# Side-chain swaps in an antibody against BolA-like protein 3

Let's begin with a histidine. It sits in a loop just ahead of a strand, offering a partner both a flat ring and hydrogen bonds. Nearby are a valine-rich sheet and a helical stretch bearing arginines and lysines. This is our site on BolA-like protein 3 from Ascaridoidea, and our binder is an antibody Fv.

Here is the target: MLRLRLPRLLTANAHRALCSARSQTEGEKRITKLLQKRFPNATTIDVMDVSSGCGSMYQIVVECDDFKGLPKVRQHRMVTDTLKEEIASMHGVVVETSTPK

And here is the starting design: VH: EVQLLESGGGLVQPGGSLRLSCAASGFDIDDYPTSWVRQAPGKGLEWVSSIVSTSGSTYYADSVKGRFTISRDNSKNTLYLQMNSLRAEDTAVYYCARDGDGDKWVLFEMAVWGQGTTVTVSS VL: QAVLTQPASLSASPGASASLTCTLRSGLNVGEYNIYWYQQKPGSPPQYLLYYFSDLYKQQGSGVPSRFSGSKDASANAGILLISGLQSEDEADYYCMIARGYPLVFGGGTKLTVL

Modelled complex:
């Protein structure tokens, strides 16, 4: 489950099923497509518009083997360079990166 | 261990120029966006300029556009602010700041600050 | 018409709570903004405290005590910094900040006195 630990805290088993059905926004689709092109081997690309569809605040999670051996700052740069035009109009973004287990 | 150290402040006459430096240690200057923020005596904080990490795109407050230039030299691990056509209202402590706080990047988060360098514009 | 308005000063007693407001001007909706908070003690640079977007999307800065927390008051169109269990070292200036891309915009700051 690629569910973020903090935002979706419900009763232990029910919370994950309740969160999975929502439609992606156009901004989420566009950002996801850019990241898929940049990270074709990613095991996780999760883009959530946390501003209720306004496109102003995003949480972005990328899990990819391309990050192995890189410090966190390099991993973050690989994501943000891909999204440099999109970020220019955002009010905020949180980028999380990791390697697959 | 992550540190920023500003220098180059001083007394300058109106119309003069100064170049401020901000030396980074513990990280590479282009790892995250870096910014200049100033504070006039007895006043609040004012964002001045930022340079985005890899792209090098630059942004300026309206009050300084055309007079100030932000830049960096990755080989010296240093951020710069070239200030031309200085005015009395540019008198301030100038801080450099960097985004980022470890495991996550939070955009605009200016999480790391230097100690500041003082610019005084006076006749 | 300042983009962000903060009261110039606020006083509170040790052990009490202080609620510092950051009001967005008419035409902006606090629900759409990430609100960043900074503390500045005399003679020192600002220090990052936290951001607050919502109860699900918020974060303390590194080393910031849990007695500092963010919230929003939608009816007042304001971000809020709550400081509970006030201590004498909390006496400082506090700034809010927002972004809509660049430029970044600070509030005017609130001087908190603990007496």
């Amino acid at each position: 489950m690629l569910r973020l630990r903090l935002p979706r805290l419900l009763t232990a088993n029910a919370h994950r099923a309740l969160c999975s059905a929502r439609s992606q926004t156009e901004g989420e689709k566009r950002i996801t497509k850019l990241l898929q092109k940049r990270f074709p081997n990613a095991t996780t690309i999760d883009v959530m518009d946390v501003s209720s569809g306004c496109g102003s605040m995003y949480q972005i999670v990328v899990e990819c083997d391309d990050f192995k051996g890189l410090p966190k700052v390099r991993q973050h740069r690989m994501v943000t360079d891909t999204l440099k035009e999109e970020i220019a109009s955002m009010h905020g973004v949180v980028v999380e990166t990791s390697t697959p287990k | 261990e992550v540190q920023l150290l500003e220098s180059g402040g001083g007394l300058v006459q109106p119309g003069g120029s100064l170049r401020l430096s901000c030396a980074a240690s513990g990280f590479d200057i282009d790892d995250y966006p870096t910014s200049w923020v100033r504070q006039a005596p007895g006043k609040g904080l004012e964002w001045v300029s930022s340079i985005v990490s890899t792209s090098g795109s630059t942004y300026y407050a309206d009050s300084v556009k055309g007079r100030f230039t932000i830049s960096r030299d990755n080989s010296k691990n240093t951020l710069y602010l070239q200030m031309n056509s200085l005015r009395a209202e540019d008198t301030a402590v100038y801080y450099c700041a960097r985004d980022g706080d470890g495991d996550k990047w939070v955009l605009f988060e200016m999480a790391v600050w230097g100690q500041g360098t003082t610019v005084t514009v006076s006749s | 018409q300042a983009v962000l308005t903060q009261p110039a000063s606020l006083s509170a007693s040790p052990g009490a709570s202080a609620s510092l407001t950051c009001t967005l001007r008419s035409g902006l909706n606090v629900g759409e903004y990430n609100i960043y908070w900074y503390q500045q003690k005399p003679g020192s640079p600002p220090q990052y405290l936290l951001y607050y977007f919502s109860d699900l999307y918020k974060q303390q800065g590194s080393g910031v005590p849990s007695r500092f927390s963010g919230s929003k008051d939608a009816s007042a169109n304001a971000g809020i910094l709550l400081i509970s269990g006030l201590q004498s070292e909390d006496e400082a200036d506090y700034y809010c900040m927002i972004a809509r891309g660049y430029p970044l915009v600070f509030g005017g700051g609130t001087k908190l006195t603990v007496l």

Every structure and binding outcome here is computed rather than measured. Numbering runs sequentially along each chain, following no antibody convention. We compare each design with the working design, meaning the best so far.

## 1. Heavy-chain W105Y

Carrying heavy-chain W105Y, the antibody is predicted to be a far stronger binder than the starting design. In CDR-H3, the tryptophan lies against target H76, T80, I87 and V95, and its backbone pairs with that of V95. Tyrosine keeps that pairing and still meets H76 and T80, but gives up the packing against I87 and V95.

The smaller ring may fit more comfortably between helix and strand, though the contacts alone don't explain so large a gain. This becomes our working design.

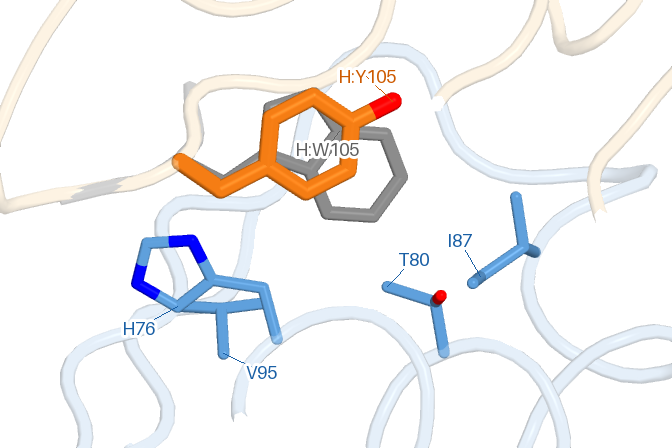
Heavy-chain W105Y, with the old side chain in gray, the new one in orange, and target H76, T80, I87 and V95 in blue. In every panel, a dashed line is a polar contact in that particular model; the text follows the consensus of the predictions, so the two can differ.

## 2. Light-chain A99S

Honestly, the light-chain A99S mutant looks like a step backward in the prediction. Alanine and serine both merely graze target M90 and H91 from CDR-L3. Elsewhere, heavy-chain F108 loses touch with target G92, so the cost may be indirect. Alanine stays.

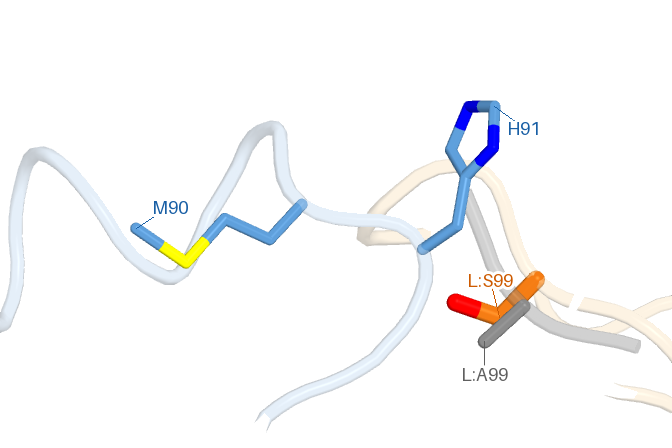
Light-chain A99S beside target M90 and H91.

## 3. Heavy-chain T54S

The modelled interface after heavy-chain T54S is plausibly more stable. This CDR-H2 threonine hydrogen-bonds to target D81 on the helix. Serine preserves the bond and also settles against target R77, while heavy-chain D31 gains packing against target R74. Perhaps shedding the methyl group lets the loop sit closer while keeping the useful hydroxyl. We carry serine forward.

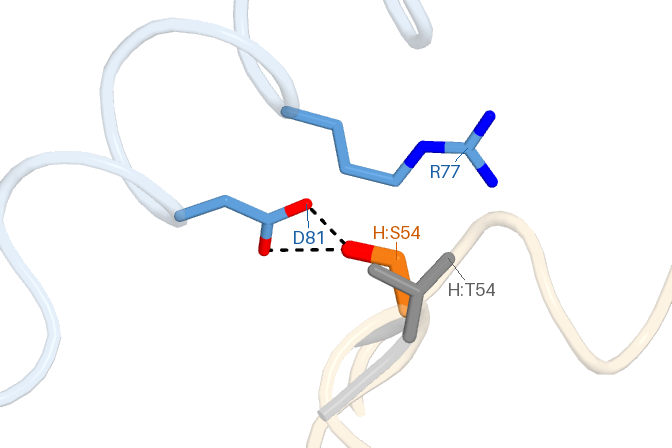
Heavy-chain T54S with target R77 and D81.

## 4. Heavy-chain S53G and S55D

Together, heavy-chain S53G and S55D are expected to improve binding. Both CDR-H2 serines only skim the target, position 53 at R77 and position 55 at D81 and K84. Now glycine brushes D81, and aspartate forms a salt bridge with K84. Heavy-chain S54 adds a backbone hydrogen bond to target D81, heavy-chain K104 pairs with target E96, and heavy-chain F108 meets target I87.

An acid suits a lysine, and glycine may let the loop adjust, but we can't divide the credit. Both swaps join the working design.

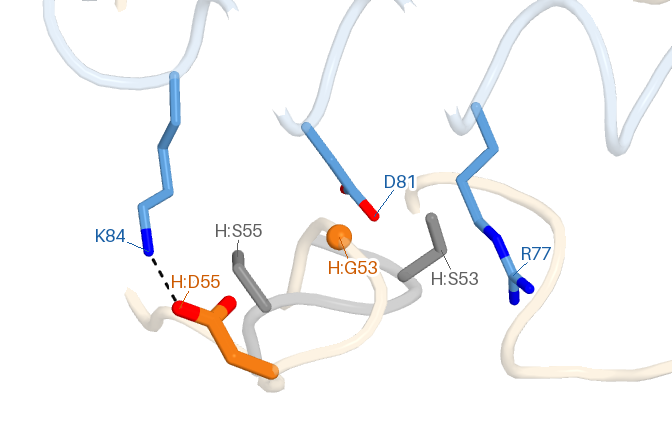
Heavy-chain S53G and S55D with target R77, D81 and K84.

## 5. Heavy-chain Y32L and L107I

The variant with heavy-chain Y32L and L107I is predicted to be affinity-preserving. In CDR-H1, tyrosine touches target V73, whereas leucine also reaches H76 and R77. In CDR-H3, isoleucine retains the contacts with target I87 and V93, including the V93 backbone pairing, and adds T80.

Among other shifts, however, heavy-chain D31 loses its salt bridge to target R77. Gains and losses may cancel, and we take neither swap.

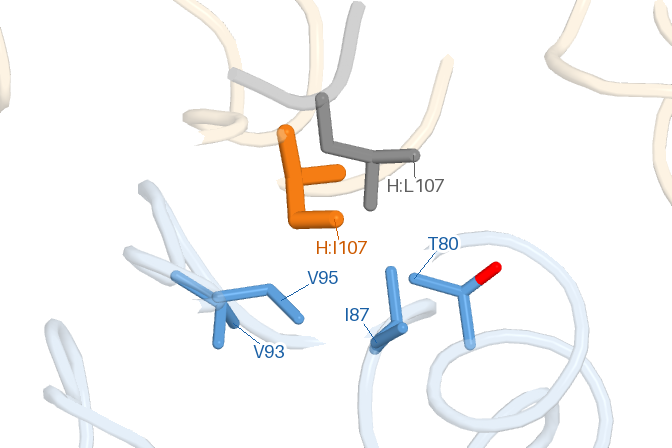
Heavy-chain L107I among target T80, I87, V93 and V95.

## 6. Light-chain Y33G and G101N

So, light-chain Y33G with G101N versus the working design: the variant is predicted to bind more weakly. The CDR-L1 tyrosine rests against target H91, our loop histidine, and glycine leaves no lasting contact there. In CDR-L3, asparagine trades glycine's backbone pairing with target M90 for hydrogen bonds to the backbone of A88 and M90.

Losing either the ring or the pairing could hurt, and heavy-chain contacts with the helix also rearrange. The working design stands.

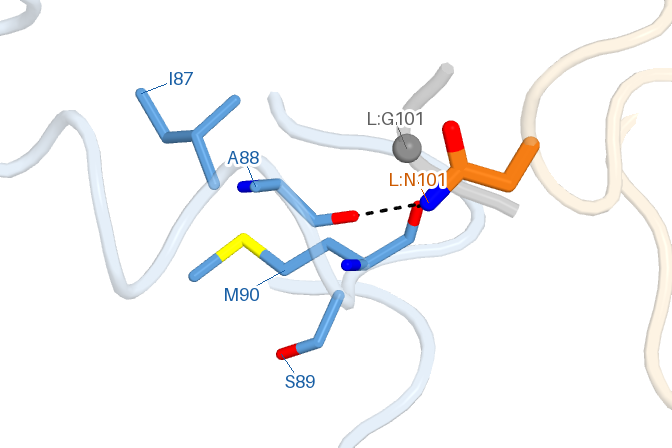
Light-chain G101N with target I87, A88, S89 and M90.

## 7. Light-chain Y57F

Carrying light-chain Y57F, the antibody is probably no different from the working design in predicted binding. This CDR-L2 ring lies against target V50 and Q59 either way, and phenylalanine also reaches M48. The hydroxyl seems dispensable, but with nothing gained we retain tyrosine.

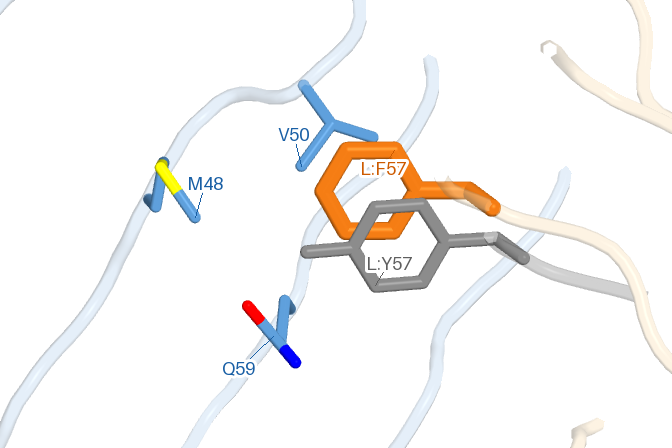
Light-chain Y57F with target M48, V50 and Q59.

## 8. Light-chain P103V

The light-chain P103V mutant looks like an improvement in computed binding. Yet neither residue makes a lasting target contact from this CDR-L3 position. Next door, light-chain Y102 gains a hydrogen bond to the backbone of target K84. Heavy-chain S54 and V106 pick up target R77 and V94, respectively, while heavy-chain F108 lets go of target I87 and H91, and heavy-chain D103 loses its bond to target H76.

Proline restricts a backbone, so replacing it may let the loops resettle. We carry valine forward.

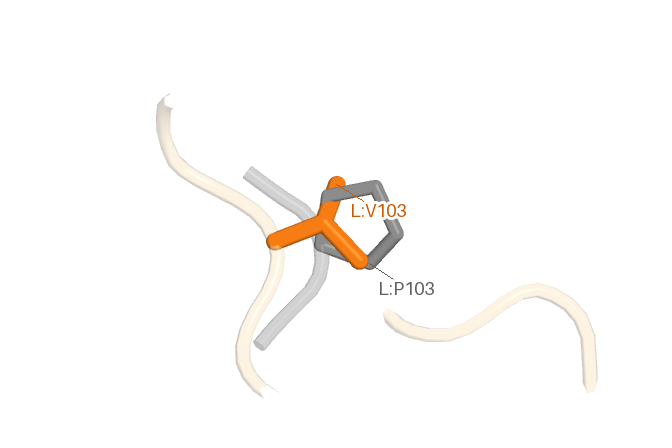
Light-chain P103V, with no target residue near enough to be drawn.

## 9. Light-chain E32G

After light-chain E32G, the modelled interface is plausibly as stable as before. Glycine gives up the glutamate's contact with target C54, but the backbone hydrogen bonds to target S56 and H91 survive. That suggests this CDR-L1 position works mainly through its main chain. We stay with glutamate.

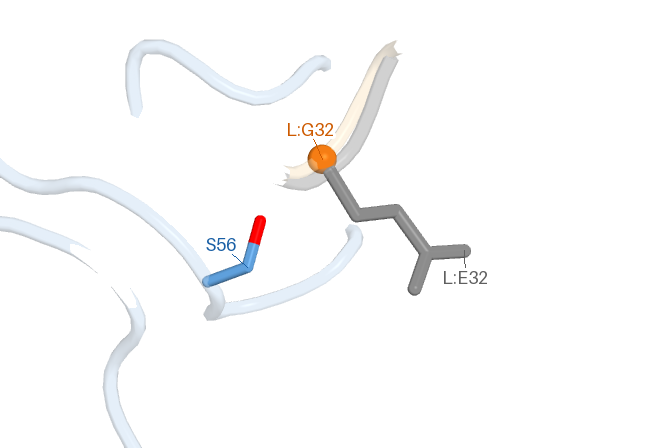
Light-chain E32G near target S56, with the old binder overlaid on the new pose.

## 10. Heavy-chain D31E and G53N

Heavy-chain D31E and G53N together are expected to leave binding as is. Aspartate 31 nestles against target V73 and R74 and forms salt bridges with R74 and R77. Glutamate keeps the R74 bridge but loses the packing, and holds R77 through a backbone hydrogen bond instead. Heavy-chain D28 also loses its bridge to target R74.

Meanwhile, asparagine 53 hydrogen-bonds to target R77 and D81, which glycine only grazes, and leans on K84. This looks like an even trade, and we adopt neither swap.

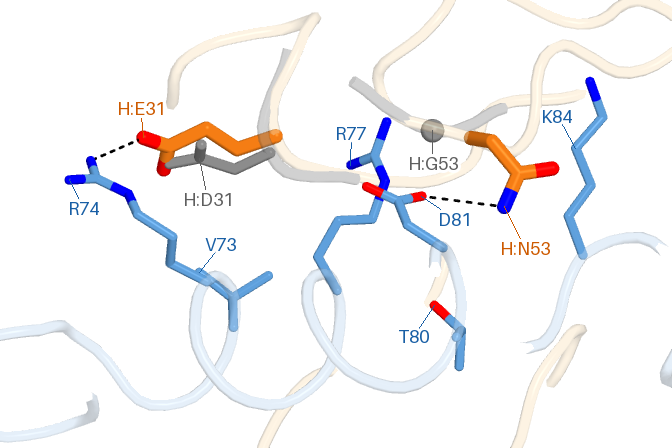
Heavy-chain D31E and G53N with target V73, R74, R77, T80, D81 and K84.

## 11. Heavy-chain D55Y and light-chain E32P

The variant combining heavy-chain D55Y and light-chain E32P is computed to be affinity-preserving. Tyrosine forfeits the salt bridge to target K84 and finds no stable partner. Proline keeps the backbone bond to target S56 but loses C54 and H91, while light-chain R100 comes against that histidine.

The contacts don't readily explain why these losses cost so little, which cautions us against calling the K84 bridge essential. Neither swap is kept.

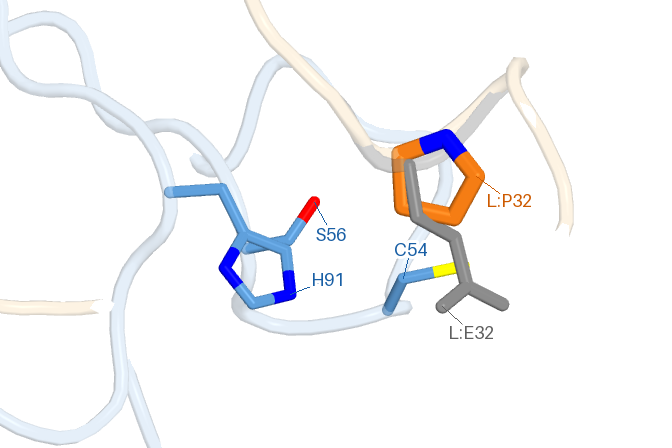
Light-chain E32P with target C54, S56 and H91.

## 12. Light-chain G101R

So, light-chain G101R versus the working design: the variant is modelled to bind more weakly. Arginine preserves the backbone pairing with target M90 and even adds contact with A88, so lost contacts aren't the explanation.

Recall that the design with asparagine here also falls behind, although alongside another swap. This turn may prefer a backbone shape that comes most easily to glycine, which stays.

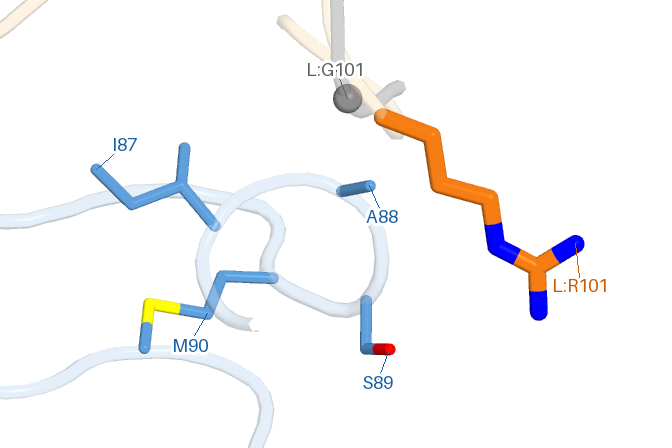
Light-chain G101R beside target I87, A88, S89 and M90.

## 13. Light-chain Y33F

Carrying light-chain Y33F, the antibody is predicted to bind much like the working design. Phenylalanine rests against target H91 just as tyrosine does, so the contact seems to depend on the ring, with little help from the hydroxyl. We keep tyrosine.

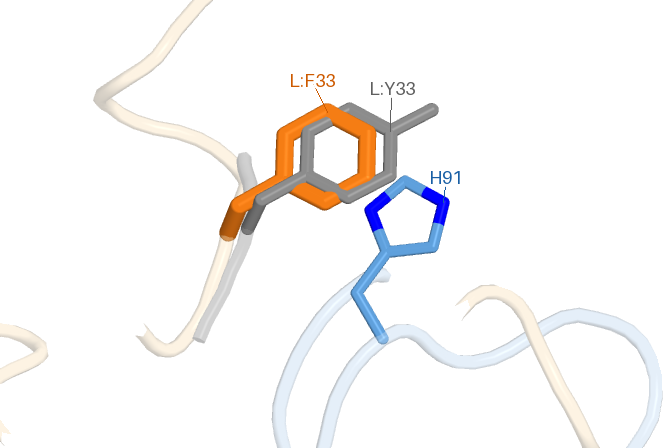
Light-chain Y33F with target H91.

## 14. Light-chain A99N

Honestly, the light-chain A99N mutant looks like a wash in the prediction. Where alanine just brushes target M90 and H91, asparagine makes fuller contact with H91. Since this larger polar residue is tolerated, neither size nor polarity alone explains serine's setback. Alanine remains.

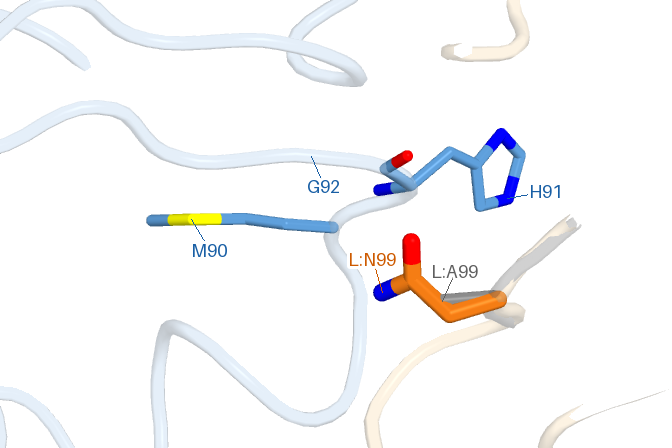
Light-chain A99N with target M90, H91 and G92.

## 15. Heavy-chain G53K

The modelled interface after heavy-chain G53K is plausibly less stable. Glycine hardly reaches target R77 and D81. Lysine hydrogen-bonds to the D81 backbone and presses against D81 and K84, but this puts its positive charge beside that of target K84.

Repulsion is a reasonable inference, since neutral asparagine is tolerated here, at least alongside heavy-chain D31E. We hold on to glycine.

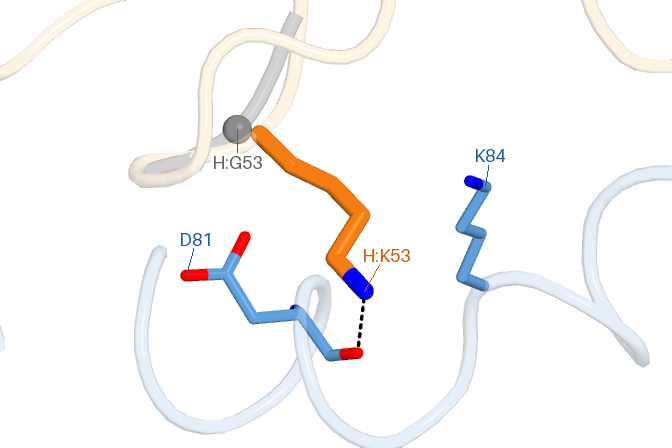
Heavy-chain G53K with target D81 and K84.

## 16. Heavy-chain Y32F

Heavy-chain Y32F is expected to leave binding unchanged. Either ring sits against target V73, a nonpolar partner with no use for a hydroxyl. Heavy-chain D103 regains its backbone hydrogen bond to target H76, without evident benefit. Tyrosine stays.

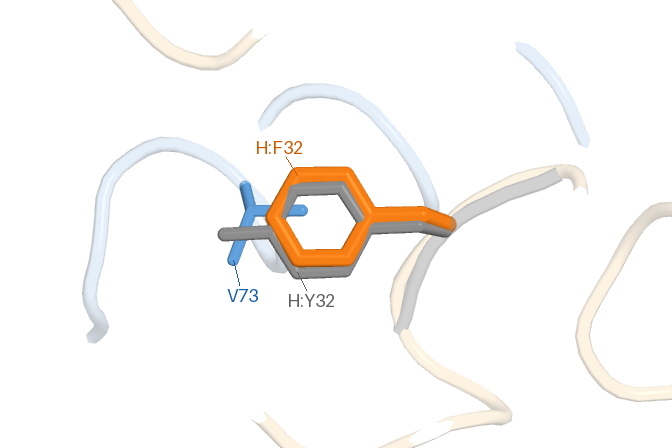
Heavy-chain Y32F near target V73, with the old binder overlaid on the new pose.

## What this target wants

Our best overall is design 8, combining heavy-chain S53G, T54S, S55D and W105Y with light-chain P103V. It is predicted to bind far better than the start, and its interface is modelled with confidence.

Here is its sequence: VH: EVQLLESGGGLVQPGGSLRLSCAASGFDIDDYPTSWVRQAPGKGLEWVSSIVGSDGSTYYADSVKGRFTISRDNSKNTLYLQMNSLRAEDTAVYYCARDGDGDKYVLFEMAVWGQGTTVTVSS VL: QAVLTQPASLSASPGASASLTCTLRSGLNVGEYNIYWYQQKPGSPPQYLLYYFSDLYKQQGSGVPSRFSGSKDASANAGILLISGLQSEDEADYYCMIARGYVLVFGGGTKLTVL

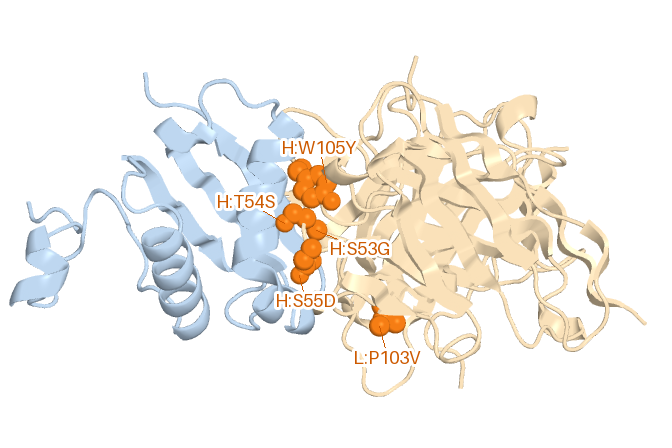
The whole final complex, with the target in pale blue, the binder in pale orange, and side chains that differ from the start as orange spheres.

At the center, the predictions favor a CDR-H3 whose backbone pairs with target V93 and V95. They prefer tyrosine over tryptophan at heavy-chain 105, with an aliphatic residue at heavy-chain 107 against target I87.

Along the helix, the favored design sets acidic heavy-chain D28 and D31 against the target's arginines, and a small hydroxyl at heavy-chain 54 against target D81. Heavy-chain G53 and D55 help as a pair, though the salt bridge to target K84 appears negotiable.

Around target M90 and H91, the predictions support a ring at light-chain 33 and glycine at light-chain 101, backed by valine in place of proline at light-chain 103. They are indifferent to the hydroxyls at heavy-chain 32 and light-chain 33 and 57.

Finally, they advise against lysine at heavy-chain 53, serine at light-chain 99 and arginine at light-chain 101. The lysine and arginine both add contacts yet lower predicted binding, so on this surface, check charge and loop shape before reaching for a bigger side chain.